Researcher: The target is RNA polymerase subunit sigma-70 from Poribacteria bacterium.

Target sequence: MTHDLTEHRDFVDEAVGRLCRVYYRHSQREDRMDIASEVLLAAHRRAEVAPAGDAQAFRGWLHQIARNIVRNWSRRAGVAARVVVGDMGADEGSGADAPAYAVEADEAIMRHESANAVWDAVSDLSEMHRQVVWLFYVDDTPVDDIAKRLGIRPGTVKSRLHHARSRLAAKLGHDFRH

Starting minibinder: MSPREEIEELREELREIAEYAKKNPDVPLDPDTEEYVDELFSLLLFLMFSNGDDEEFFRRLRR

Co-folded model of the target and the binder:
């Protein structure tokens, strides 16, 4: 059952990099290295419950550990930055010179909330909208080919794409419909 | 690494998992893998929407 976790270090490094670009955008390289090490340590400690067999299941398990650790790091950084900014601004009333890391933490918090909103919106899409969004964005399939695969008209594909985008934009508080 | 390269890496990973599922239709994906797919899909959409998706989207629809 025990995997040699050194075989998966490149995957963990890449997963942490991807997750930080969403959940902890202003992470430093050394933070990402520490996160990756923490992921491998957590995986080692939990080896008894690791999925057996399929490499994709094992990588999925590692990614879930990485996701949780990255999100925890981002949340702790955001809380620390808010405490610093709040202390400085509460008594003096001067918000002009917020520390640079406090600004980065606020952006990371908004970006983290935005990624979670996309997750929630994607989860709420009907299967028919989700299928169209997947073929269009993941598989990069032309509209006409989507229509053929799903047995629907191209106009219906376009209508579903527009509707899915509107729902996602509403969740994100952005107007992507222009 | 550029945002475009990052998006393409996510696409490739999602496609590989989808191909596995197509080749093994009677074998359900492990729940950890399903969560992984949902996370990557959401991350992909977030990155694409954040990096100028509107122009590409409308261009592809005008065909």
């Amino acid at each position: 059952m025990t995997h040699d976790l050194t075989e998966h270090r490149d995957f963990v490094d890449e997963a942490v990099g991807r997750l930080c670009r969403v959940y902890y955008r202003h992470s430093q390289r050394e933070d990402r290295m520490d996160i990756a090490s923490e992921v491998l340590l957590a995986a080692h400690r939990r080896a008894e419950v690791a999925p057996a067999g399929d490499a994709q299941a094992f990588r999925g398990w590692l990614h879930q550990i990485a996701r949780n650790i990255v999100r925890n790091w981002s949340r702790r950084a955001g809380v620390a930055a808010r405490v610093v900014v709040g202390d400085m601004g509460a008594d003096e009333g001067s918000g002009a010179d917020a520390p640079a890391y406090a600004v980065e933490a606020d952006e990371a918090i908004m970006r983290h909330e935005s990624a979670n909103a996309v997750w929630d919106a994607v989860s709420d899409l009907s299967e028919m909208h989700r299928q169209v969004v997947w073929l269009f964005y993941v598989d990069d399939t032309p509209v006409d080919d989507i229509a053929k695969r799903l047995g629907i008209r191209p106009g219906t594909v376009k209508s579903r794409l527009h509707h899915a985008r509107s729902r996602l934009a509403a969740k994100l508080g952005h107007d992507f419909r222009h | 690494m550029s945002p475009r390269e990052e998006i393409e890496e996510l696409r490739e990973e999602l496609r590989e998992i989808a191909e596995y599922a197509k080749k093994n239709p009677d074998v359900p994906l492990d729940p950890d893998t399903e969560e992984y797919v949902d996370e990557l899909f959401s991350l992909l959409l977030f990155l694409m929407f954040s990096n100028g998706d509107d122009e590409e989207f409308f261009r592809r629809l005008r065909r």

Modeller: All the structures and outcomes here are computed predictions about the binding interface, not measurements.

Researcher: What does the first trial, L40I+S42M+D53Y, do to the binder?

Modeller: It is predicted to weaken binding sharply, leaving no reliable pose. In the starting binder, L40 has no steady contact, S42 rests against target W119, and D53 forms a salt bridge with target R165. Methionine may crowd the tryptophan, and tyrosine cannot supply the lost charge. The starting design remains the template, our best so far.

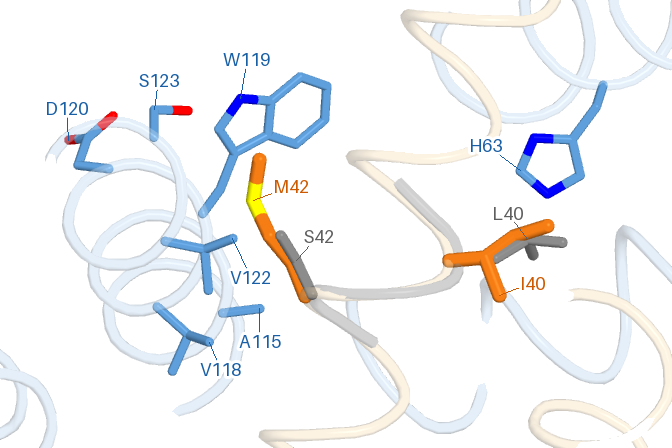
Binder swaps S42M and L40I on the earlier pose near target W119 and H63, with old side chains gray, new ones orange and target residues blue. Each close-up shows one of several predicted models, with close polar atoms joined by dashes; a bond that most other predictions lack is treated as absent in the text.

Researcher: What about T33Y+F46N+L61T?

Modeller: It ranks far worse, with no trustworthy placement. Binder T33 has no regular partner, but F46, on helix 2, lies against target R111, S114 and A115, and binder L61 meets target H162 and K158. Smaller polar residues at 46 and 61 probably give up useful packing.

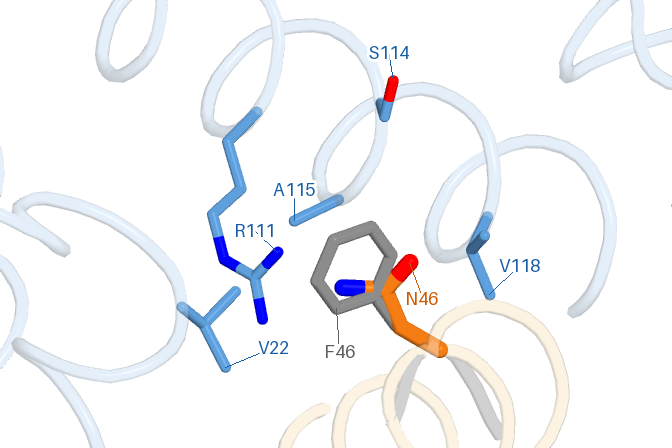
Binder F46N on the earlier pose, beside target R111, S114 and A115.

Researcher: And T33K+R63V?

Modeller: The predicted effect is strongly negative, and the pose becomes uncertain. The binder's terminal R63 only grazes target D144 and K158, and binder T33 has no steady contact to lose, so the contacts don't explain this.

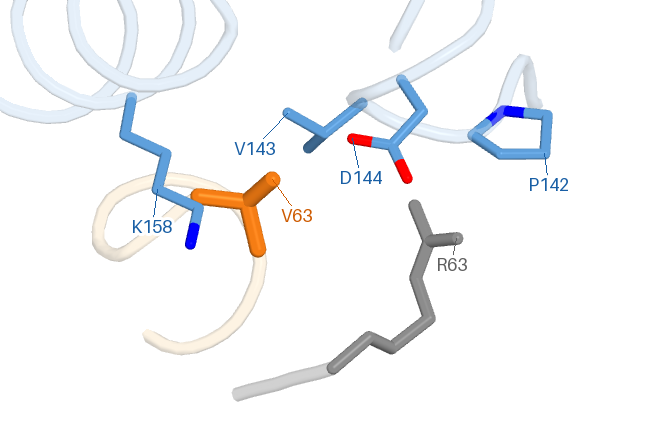
Binder R63V on the earlier pose, near target D144 and K158.

Researcher: How does E6W+L44W fare?

Modeller: It is much less likely to bind, by the model, and has no convincing pose. Binder E6, on helix 1, brushes target R21, while binder L44 sits against target V138. Tryptophan may be too bulky at 44, and at 6 it removes an acid near an arginine.

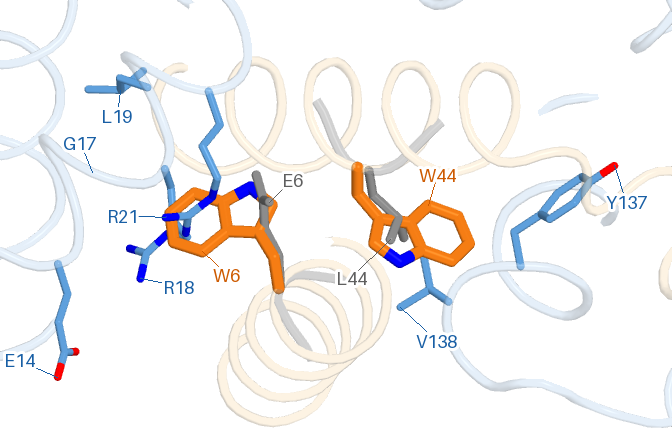
Binder E6W and L44W on the earlier pose, with target R21 and V138.

Researcher: What happens with E6I+R63H?

Modeller: The modelled interface deteriorates badly, with no dependable arrangement. Both original residues make only glancing contacts. Losing the negative charge near target R21 could again matter, but the swaps can't be separated.

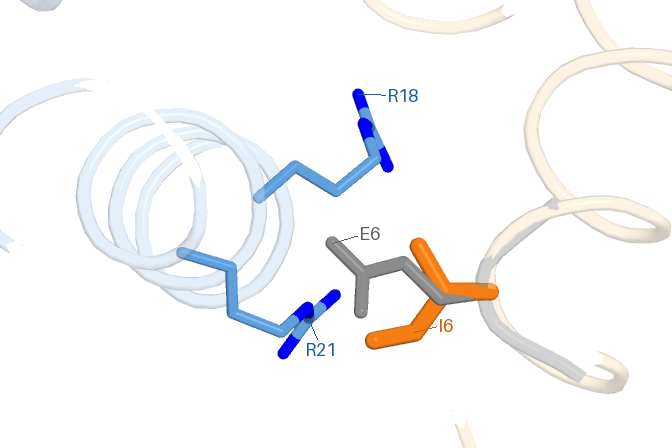
Binder E6I on the earlier pose, near target R18 and R21.

Researcher: And R11H+E39Y?

Modeller: It ranks far worse and cannot be placed reliably. Binder R11 hydrogen-bonds to the backbone of target Y137. Binder E39 hydrogen-bonds to target Y23 and pairs with target R67. Histidine may lack arginine's reach, and tyrosine cannot keep the salt bridge.

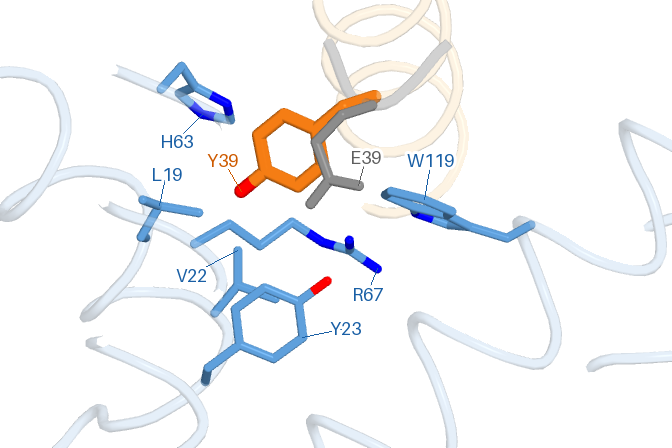
Binder E39Y beside target Y23 and R67.

Researcher: What does S2T+L61N do?

Modeller: The modelled interface improves, and this becomes the template. Binder position 2 has no steady contact either way. On helix 3, L61 touches target H162 and bonds through its backbone to target K158. N61 instead lies against target F136, hydrogen-bonds to target D140 and makes a backbone-to-backbone bond with target V143. The pose shifts, and binder D54 gains a hydrogen bond to target Y137. A small amide plausibly suits this polar target loop.

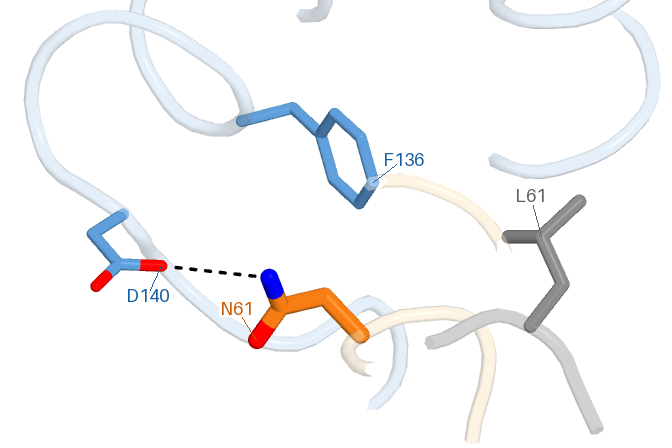
Binder L61N near target F136 and D140, with the old binder overlaid on the new pose.

Researcher: How about R11K+E39D+F46Y?

Modeller: The predicted effect is negative. In a shifted pose, binder K11 trades the bond to target Y137 for a salt bridge with target D140, and binder D39 leaves target W119 for Y23 and R67. Binder Y46 keeps target S114, A115 and V118 but loses R111 and L172. Its hydroxyl may fit this largely nonpolar patch poorly, though any of the swaps could be responsible.

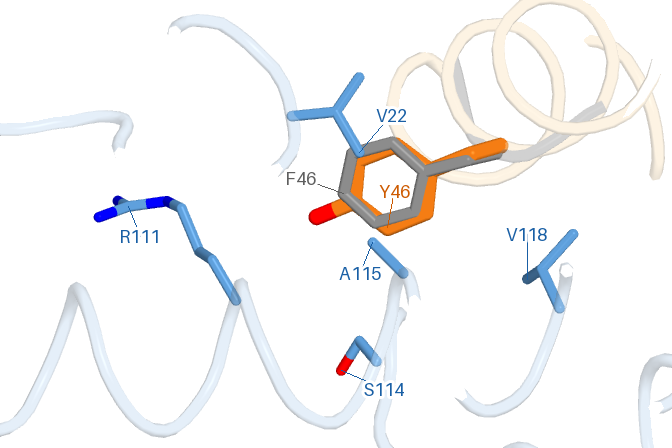
Binder F46Y among target S114, A115 and V118, with the old binder overlaid on the new pose.

Researcher: What comes of E6F+T33A?

Modeller: It is predicted to weaken binding greatly, and no clear pose emerges. Neither binder position contacts the target steadily in this template, so the contacts offer no explanation.

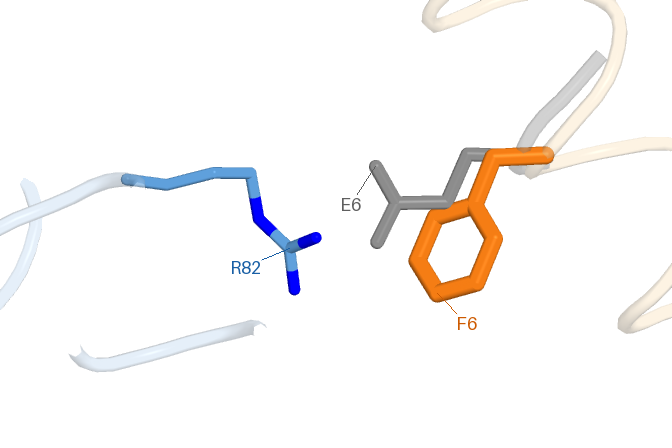
Binder E6F on the earlier pose, with target R82.

Researcher: And F41Q+N61L?

Modeller: It ranks far worse, with its placement unresolved. Binder F41 nestles among target V122, R130, V133, W134 and V138, a mostly hydrophobic surface that glutamine probably covers poorly. Restoring leucine at 61 also removes the amide available to bond with target D140.

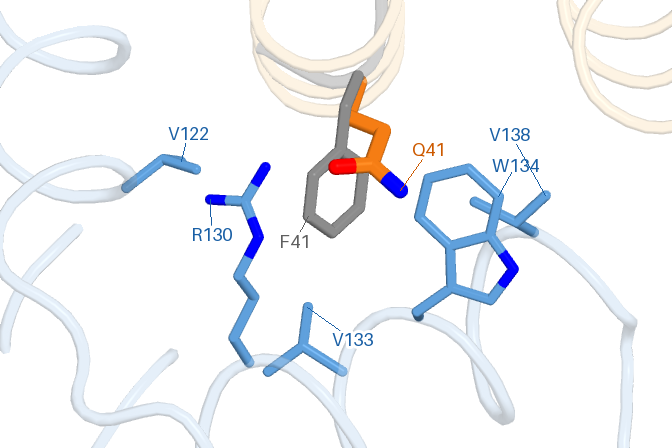
Binder F41Q on the earlier pose, among target V122, V133, W134 and V138.

Researcher: What about L14I+F46L?

Modeller: The modelled interface deteriorates severely, leaving no credible pose. Binder L14 contacts target W134 and V138, and binder F46 spans target R111, S114, A115, V118 and L172. Both replacements stay hydrophobic, so shape seems to matter: isoleucine branches closer to the backbone, and leucine lacks the broad ring.

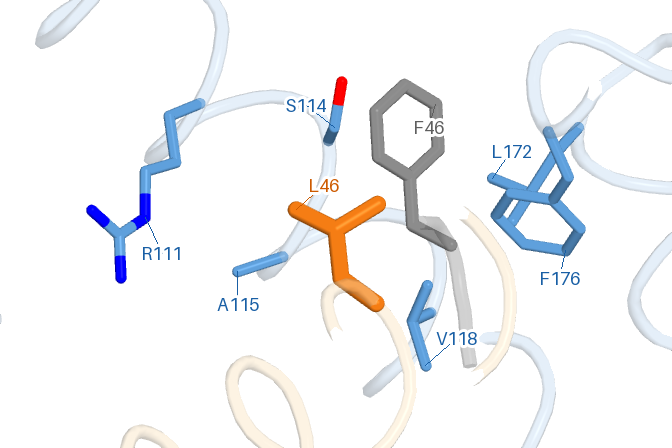
Binder F46L near target A115, V118 and L172.

Researcher: How does I17W+A18L+N51T do?

Modeller: It is far less likely to bind, by the model. Binder W17 only skims target G60, binder L18 brushes target W134 and D139, and position 51 still has no steady partner. Meanwhile binder F41 loses target R130 and binder F46 loses target A115. The added bulk may disturb existing packing while contributing little of its own.

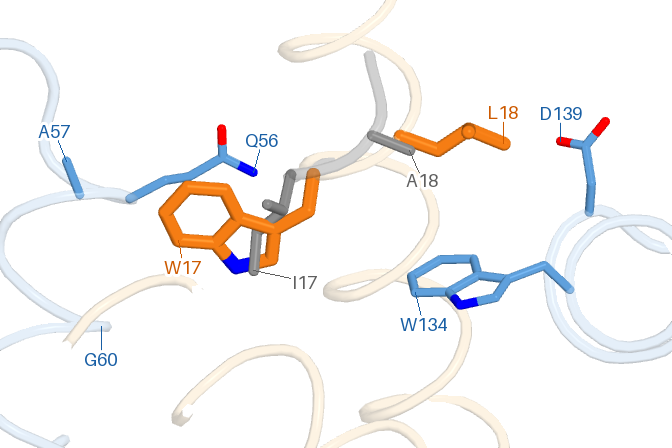
Binder I17W and A18L near target G60, W134 and D139, with the old binder overlaid on the new pose.

Researcher: And S42N+D54L?

Modeller: The predicted effect is heavily negative, with no settled pose. Binder D54 hydrogen-bonds to target Y137 and pairs with target R165, and a leucine side chain can do neither. Asparagine at 42 may also crowd target W119, as methionine might.

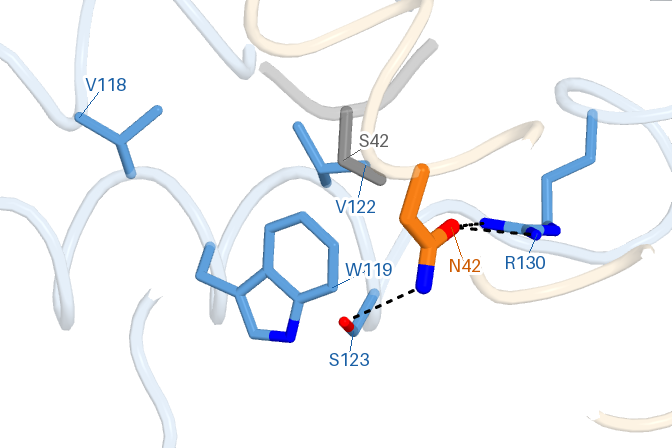
Binder S42N beside target W119 and V122.

Researcher: What happens with R11K+D32Y?

Modeller: It is predicted to strengthen binding, and both swaps enter the template. Binder D32 has no steady contact, whereas Y32 lies against target P51, A57 and W61, a nonpolar surface suited to a ring. Binder K11 again exchanges the bond to target Y137 for a salt bridge with target D140. Since R11K also appears in a losing trial, tyrosine seems the likelier contributor, but it isn't tested alone.

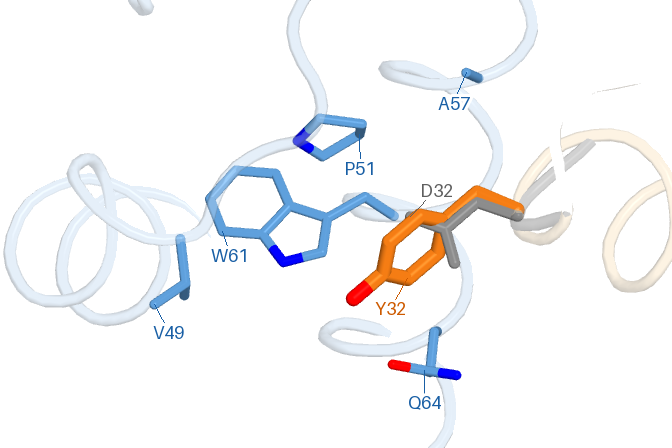
Binder D32Y near target P51, A57 and W61, with the old binder overlaid on the new pose.

Researcher: What does E13Q+E35I+F49I do?

Modeller: It ranks worse. Binder Q13 loses the salt bridge to target R59, and binder I35 loses the hydrogen bond to target Q64. Binder I49 keeps target R165 and L168 but exchanges Y137 for L172. The lost polar links and aromatic contact may outweigh the new packing.

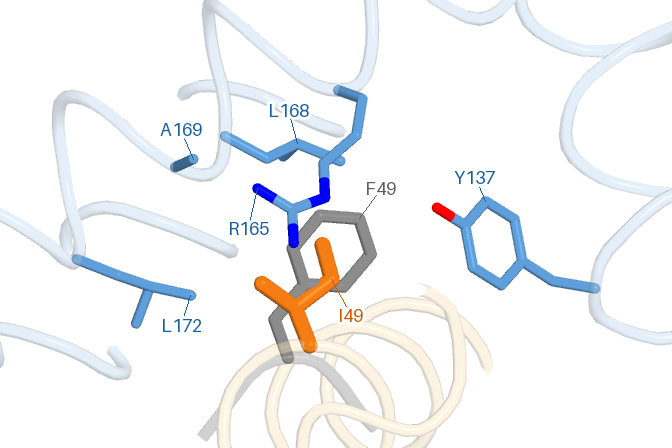
Binder F49I among target Y137, R165, L168 and L172.

Researcher: And Y32D+D54E?

Modeller: It is predicted to weaken binding substantially, leaving the pose in doubt. Aspartate at 32 removes the ring that meets target P51, A57 and W61. Glutamate at 54 keeps the charge, but its extra length may misalign the links to target Y137 and R165.

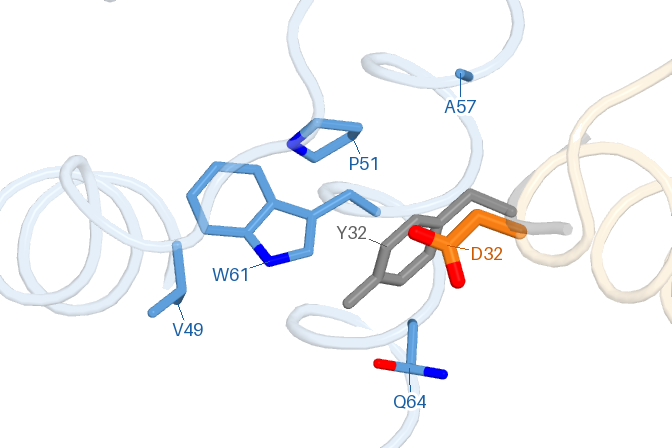
Binder Y32D on the earlier pose, near target P51, A57 and W61.

Researcher: How about E6D+D38Q+F58W?

Modeller: It is more likely to bind, by the model, and becomes the template. Binder E6 by now has a salt bridge with target R21, which D6 keeps while resting against target R18. Binder Q38 gives up a salt bridge with target R130, but lies against target W119 and hydrogen-bonds to its backbone and to target S123. Binder W58 retains target F136, L161 and R165, losing H162. Glutamine's longer reach may help, though no swap can be credited alone.

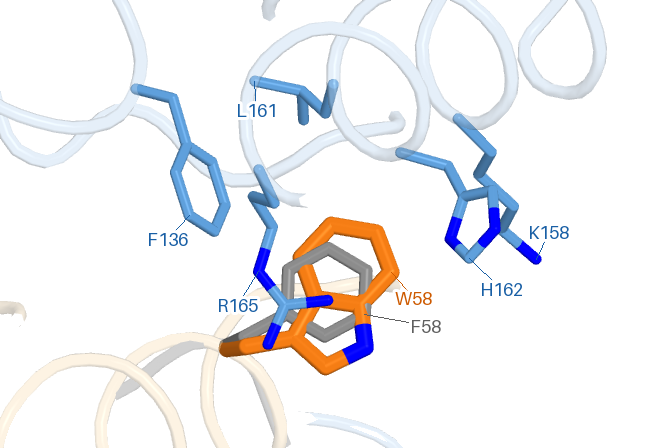
Binder F58W beside target F136, L161 and R165.

Researcher: What about L43R+E55K?

Modeller: The modelled interface deteriorates markedly. Binder L43 rests on target V22 and binder E55 grazes target R165, but neither replacement holds a steady contact. The pose shifts, and binder D6 loses target R18 and R21. Arginine probably suits the nonpolar valine poorly, and lysine may be repelled by target R165.

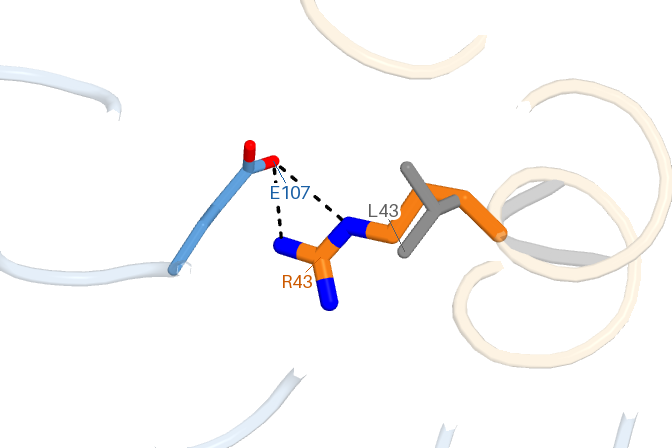
Binder L43R with target E107, the old binder overlaid on the new pose.

Researcher: Which design is best overall?

Modeller: The one carrying S2T+E6D+R11K+D32Y+D38Q+F58W+L61N. It ranks far better than the start, and its interface is predicted with confidence.

Final sequence: MTPREDIEELKEELREIAEYAKKNPDVPLDPYTEEYVQELFSLLLFLMFSNGDDEEFWRRNRR

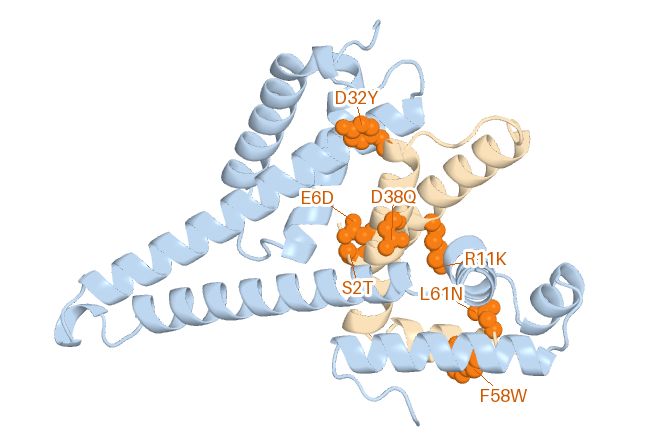
The whole final complex, with the target pale blue, the binder pale orange and side chains that differ from the start as orange spheres.

Researcher: What does this target want from a binder?

Modeller: The predictions favor a hydrophobic face centered on binder helix 2. Binder F41 and L14 cover target W134 and V138, binder F46 fits against target A115, V118 and L172, and binder L45 and F49 meet target Y137 and L168. Binder L43 covers target V22, while a small serine at 42 sits against target W119. Aromatic rings at 32 and 58 extend the packing to target W61 and F136, respectively.

Around that face, they favor matched polar partners: binder acids at 6, 13, 39 and 54 facing target R21, R59, R67 and R165, lysine at 11 facing target D140, glutamine at 38 reaching target S123, and asparagine at 61 beside target F136 and V143.

Because the swaps come in groups, each preference is an inference. The predictions argue against replacing the binder's phenylalanines at 41, 46 and 49, adding bulk at 17, 18, 42 or 44, putting a positive charge at 43, or removing the acids that face target arginines.